# Designing a minibinder against GrpE

The target is protein GrpE from the Parcubacteria group.

Target sequence: MDEPEKKEEEAKNKDATPASQAGKVSESDKLAKERDEYLDGWKRTKADLINYKKDEAKRFEALVRFANEQIIRDLIVVLDSFDLSIASLGGESKAEKGIYLIRSQLEDALKSYGLERLSVSVGQNFDPSVHDAVVSVESDKPSGTIVEEVEKGYMLNGKLIRPARVKVAK

Starting binder sequence: GMTREELRVLRIRFERIASQLRAIIADLEDIMRDNGMEDDEDLQEVLRLLRRVLAAAERAIADDEEEEEEEEAEQ

All structures and binding effects described here come from computation, not from experiment.

## Leu21Ala

Problem: What happens when Leu21, in the binder's first helix, shrinks to alanine?

Solution: The change is predicted to be harmless, and the starting design remains the running best. Leu21 only grazes the target's Leu75, and alanine makes no lasting contact, so there is apparently little to lose.

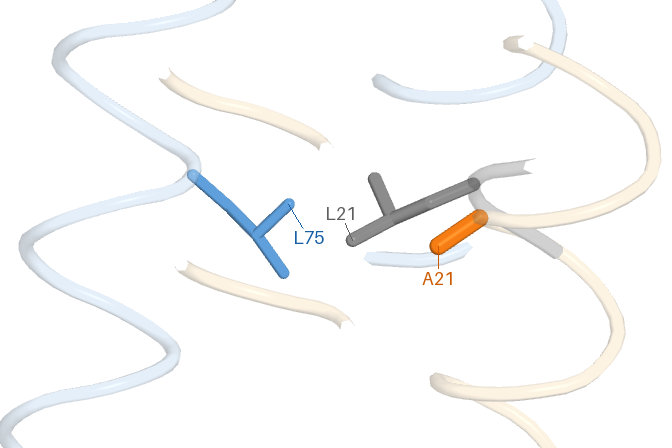
Leu21Ala beside the target's Leu75, with the old side chain gray, the new one orange and target residues blue. Throughout, dashed lines are the polar contacts of just the one model drawn; the text goes by what most predictions agree on, which may be fewer bonds.

## Phe14Leu

Problem: Can leucine stand in for the aromatic Phe14 in the same helix?

Solution: This variant ranks worse and is dropped. Phe14 rests against the target's Ala67 and Ile71, whereas with leucine the binder cannot be placed reliably. Hydrophobic character alone seems insufficient here.

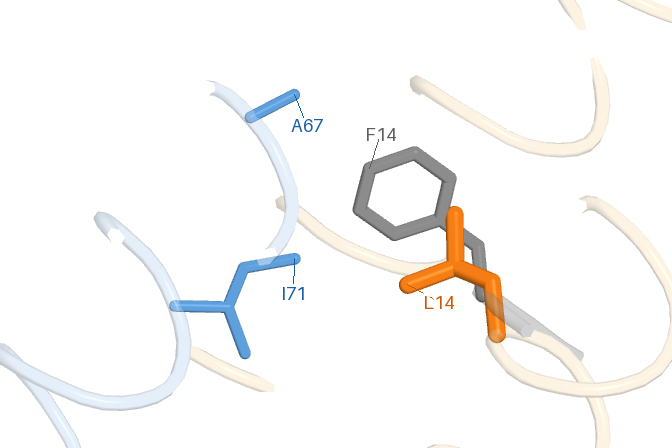
Phe14Leu with the target's Ala67 and Ile71.

## Phe14Val

Problem: How does the smaller, beta-branched valine fare at that position?

Solution: Phe14Val is expected to be a weaker binder, so phenylalanine stays. The binding arrangement is again uncertain. Both replacements suggest that the target's Ala67 and Ile71 need a broad ring to cover them.

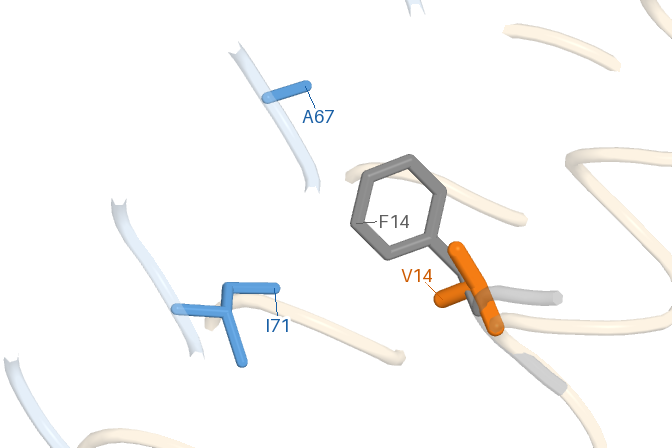
Phe14Val, laid onto the earlier design's pose, with the target's Ala67 and Ile71.

## Val46Ile

Problem: What does one extra carbon do at Val46, in the binder's second helix?

Solution: The modelled interface improves greatly, and this variant becomes the running best. Like valine, isoleucine lies against the target's Ser81 and Phe82, and probably fills that space more completely. Elsewhere, the binder's Arg13 gains contact with the target's Val64, while its Val53 leaves the target's Asp74.

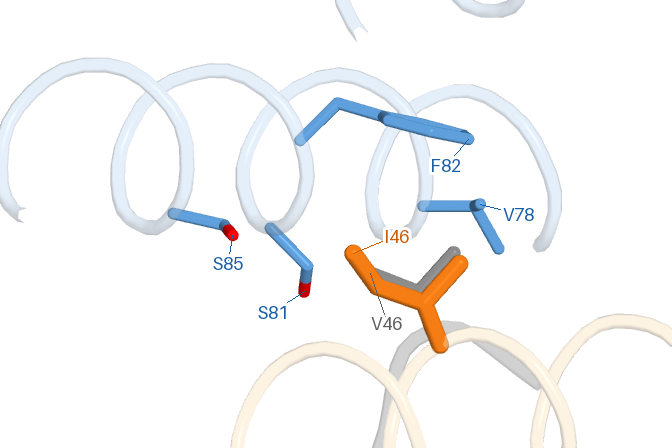
Val46Ile among the target's Val78, Ser81, Phe82 and Ser85.

## Ile17Val

Problem: What follows from the opposite swap at the binder's Ile17?

Solution: The change is predicted to weaken binding and is not kept. Valine still touches the target's Tyr113, but the backbone hydrogen bond to that residue disappears, as does the contact between the binder's Leu28 and the target's Phe82. The shorter side chain may let the helix settle differently.

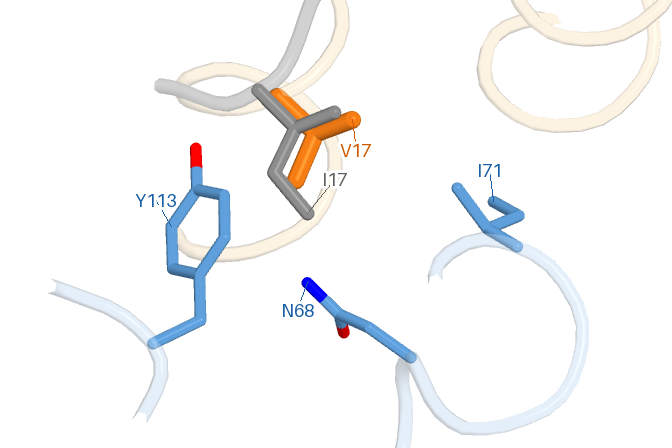
Ile17Val with the target's Asn68, Ile71 and Tyr113.

## Ile31Trp

Problem: What is the effect of a bulky tryptophan at Ile31, late in the binder's first helix?

Solution: The variant ranks worse, so isoleucine stays. Ile31 touches the target's Ile102, and tryptophan also reaches Ala95, Gly98 and Ile99. However, the binder's Asp27 loses the target's Ile102, and its Asn35 loses Ala95. The ring plausibly gains its contacts at its neighbours' expense.

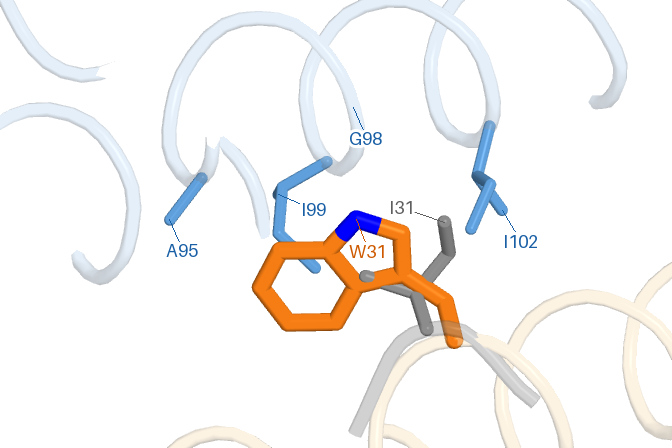
Ile31Trp with the target's Ala95, Gly98, Ile99 and Ile102.

## Ile46Leu

Problem: Is the binder's Ile46 interchangeable with its isomer, leucine?

Solution: The modelled interface deteriorates sharply, and Ile46 is retained. Isoleucine nestles against the target's Ser81 and Phe82, but the leucine variant has no dependable placement. Since valine and isoleucine both make those contacts, branching next to the backbone probably matters.

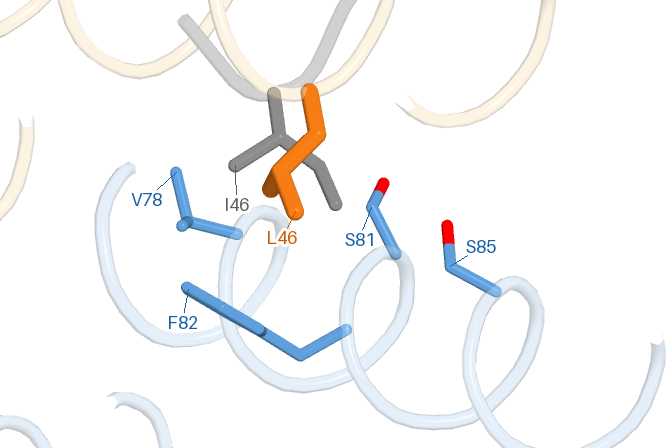
Ile46Leu among the target's Val78, Ser81, Phe82 and Ser85.

## Ile24Glu

Problem: What happens if Ile24, midway along the binder's first helix, becomes glutamate?

Solution: This variant is expected to be a much weaker binder and is discarded. Ile24 lies against the target's Gln105 and Leu106, and with glutamate the model finds no convincing complex. Burying a charge beside a leucine is likely costly.

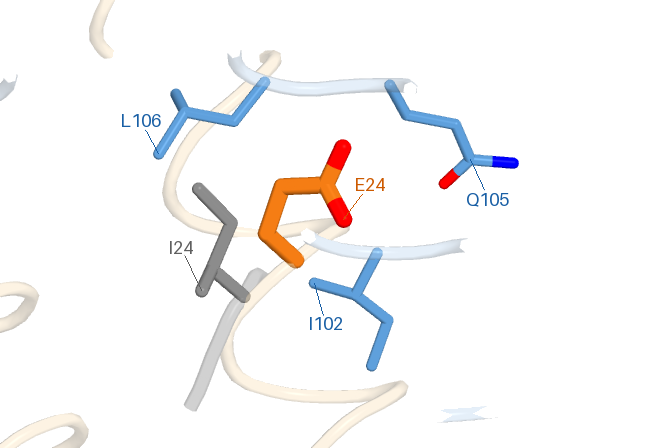
Ile24Glu with the target's Ile102, Gln105 and Leu106.

## Leu10Met

Problem: How does flexible methionine compare with Leu10, early in the binder's first helix?

Solution: It ranks about the same, leaving the running best unchanged. Methionine keeps the target's Val64 and trades Phe60 for Ala67, apparently an even exchange of hydrophobic contact.

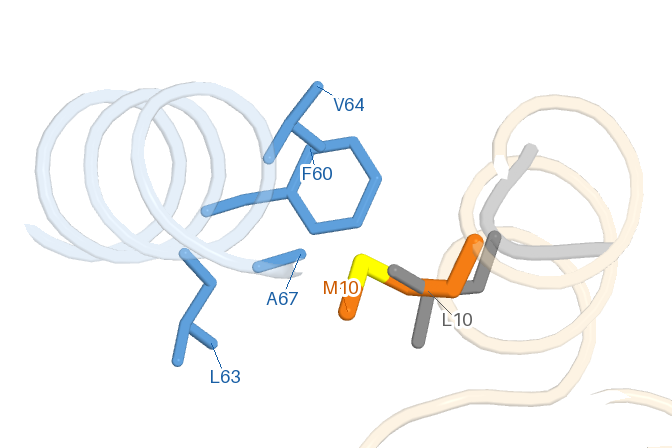
Leu10Met with the target's Phe60, Leu63, Val64 and Ala67.

## Glu6Tyr

Problem: What comes of replacing the binder's charged Glu6 with an aromatic residue?

Solution: The change is predicted to be harmless but brings no gain, so it is left out. Glutamate leans on the target's Phe60, while tyrosine meets Leu63 instead. The binder's Ile17 also picks up the target's Ile71, without evident benefit.

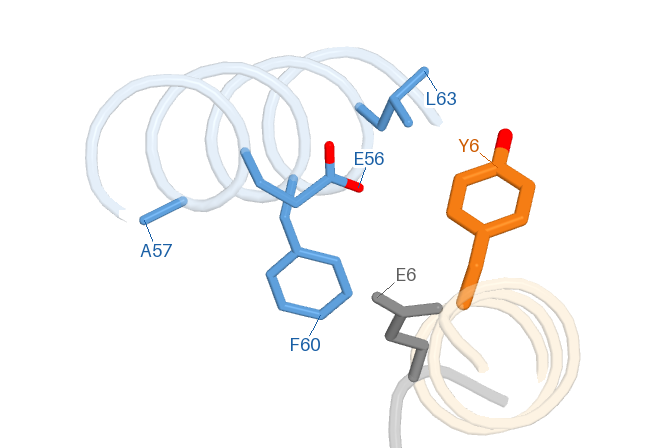
Glu6Tyr with the target's Glu56, Ala57, Phe60 and Leu63.

## Asp42Leu

Problem: How does leucine do in place of Asp42, early in the binder's second helix?

Solution: Asp42Leu is predicted to be helpful and joins Val46Ile in the running best. Both side chains touch the target's Ser85, so the contacts alone do not explain the gain. Leucine may be easier to shield from water, and it generally favors a helix more than aspartate does.

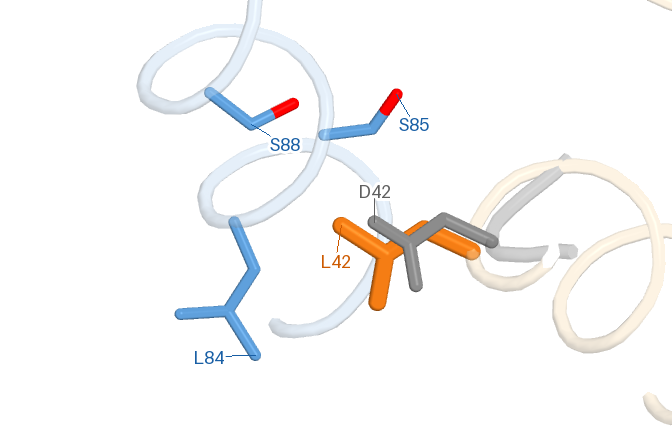
Asp42Leu with the target's Leu84, Ser85 and Ser88.

## Val53Ile

Problem: What does an extra carbon do at Val53, farther along that helix?

Solution: The modelled interface is about as good as before, and valine stays. Isoleucine keeps the target's Ile71 and Leu75 and adds Asp74. A hydrocarbon touching a charged residue probably earns little.

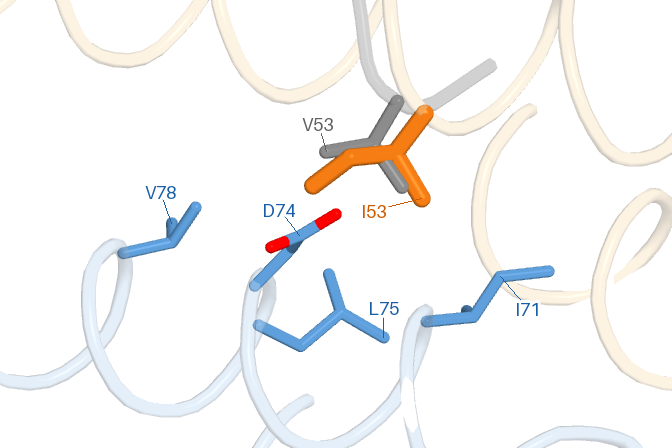
Val53Ile with the target's Ile71, Asp74, Leu75 and Val78.

## Asp27Asn

Problem: What happens when Asp27, in the binder's first helix, becomes a neutral amide?

Solution: The change is predicted to strengthen binding and is carried into the running best. Asparagine keeps the contact with the target's Ile102 and adds a hydrogen bond to Gln105, which the binder's Ile24 also touches in this model. Unlike aspartate, the amide can donate hydrogen bonds as well as accept them, which may explain the benefit.

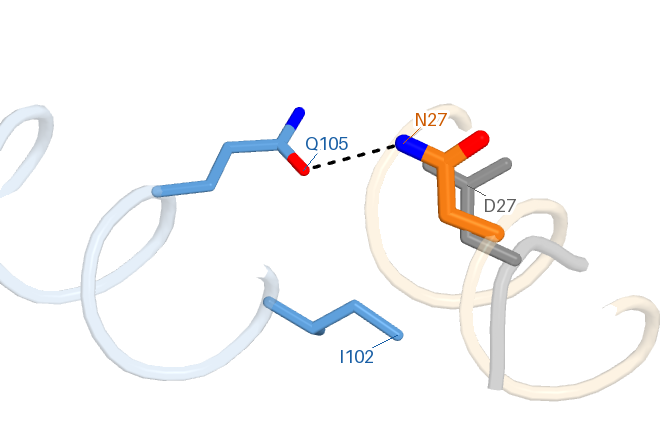
Asp27Asn with the target's Ile102 and Gln105.

## Ile31Trp, with Leu42 and Asn27 present

Problem: How does tryptophan at binder position 31 fare in the updated running best?

Solution: It is predicted to be harmful here too, and is set aside. The ring again extends beyond the target's Ile102 to Ala95, Gly98 and Ile99, while the binder's Asn27 and Asn35 lose Ile102 and Ala95, respectively. A new contact between the binder's Leu10 and the target's Leu63 does not compensate. Crowding remains a plausible cause.

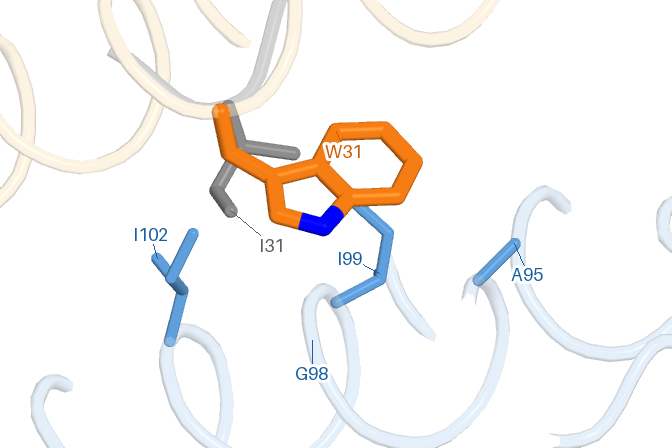
Ile31Trp with the target's Ala95, Gly98, Ile99 and Ile102.

## Leu49Asn

Problem: What does polar asparagine do in place of Leu49, in the binder's second helix?

Solution: The variant ranks about level with the running best and is not adopted. Leucine rests on the target's Val78, which asparagine only brushes, so this contact seems to contribute little.

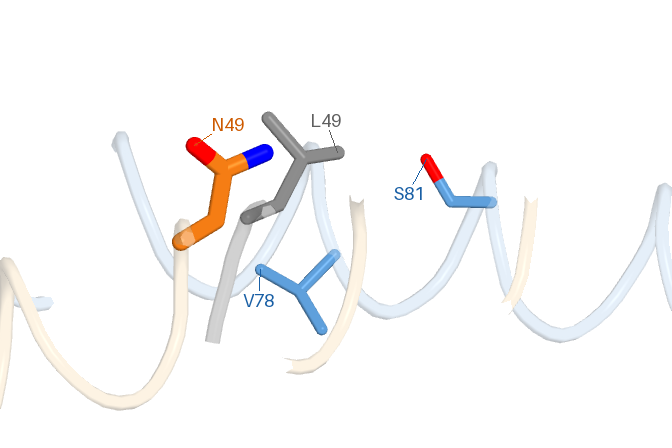
Leu49Asn with the target's Val78 and Ser81.

## What GrpE wants from a binder

The best design overall carries Val46Ile + Asp42Leu + Asp27Asn. It ranks far better than the start, and its interface is predicted with confidence.

Final binder sequence: GMTREELRVLRIRFERIASQLRAIIANLEDIMRDNGMEDDELLQEILRLLRRVLAAAERAIADDEEEEEEEEAEQ

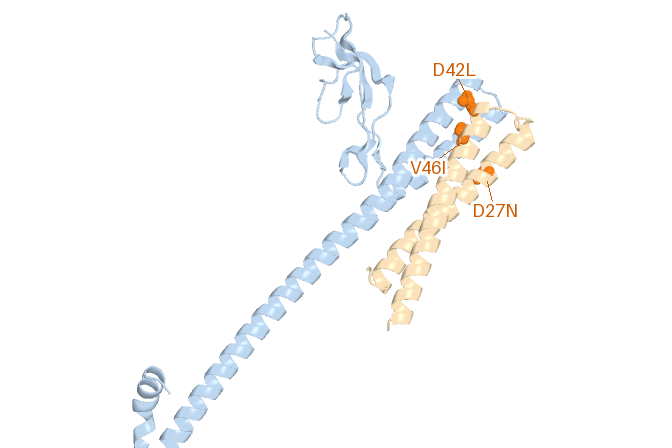
The whole final complex, with the target pale blue, the binder pale orange and the side chains that differ from the start as orange spheres.

The predictions favor closely fitted hydrophobic side chains along both binder helices. The first needs an aromatic Phe14 over the target's Ala67 and Ile71, Ile17 against Tyr113, a nonpolar Ile24 by Gln105 and Leu106, and a modestly sized Ile31 on Ile102. The second does best with beta-branched Ile46 against the target's Ser81 and Phe82.

Neutral residues are favored over aspartate at two binder positions: Leu42 beside the target's Ser85, and Asn27 hydrogen-bonding to its Gln105. Binder positions 6, 10, 21, 49 and 53 tolerate the replacements tried, without gaining from them.

The models argue against smaller side chains at binder positions 14 and 17, glutamate at 24, tryptophan at 31 and leucine at 46. Touching more of the target is no guarantee of better predicted binding.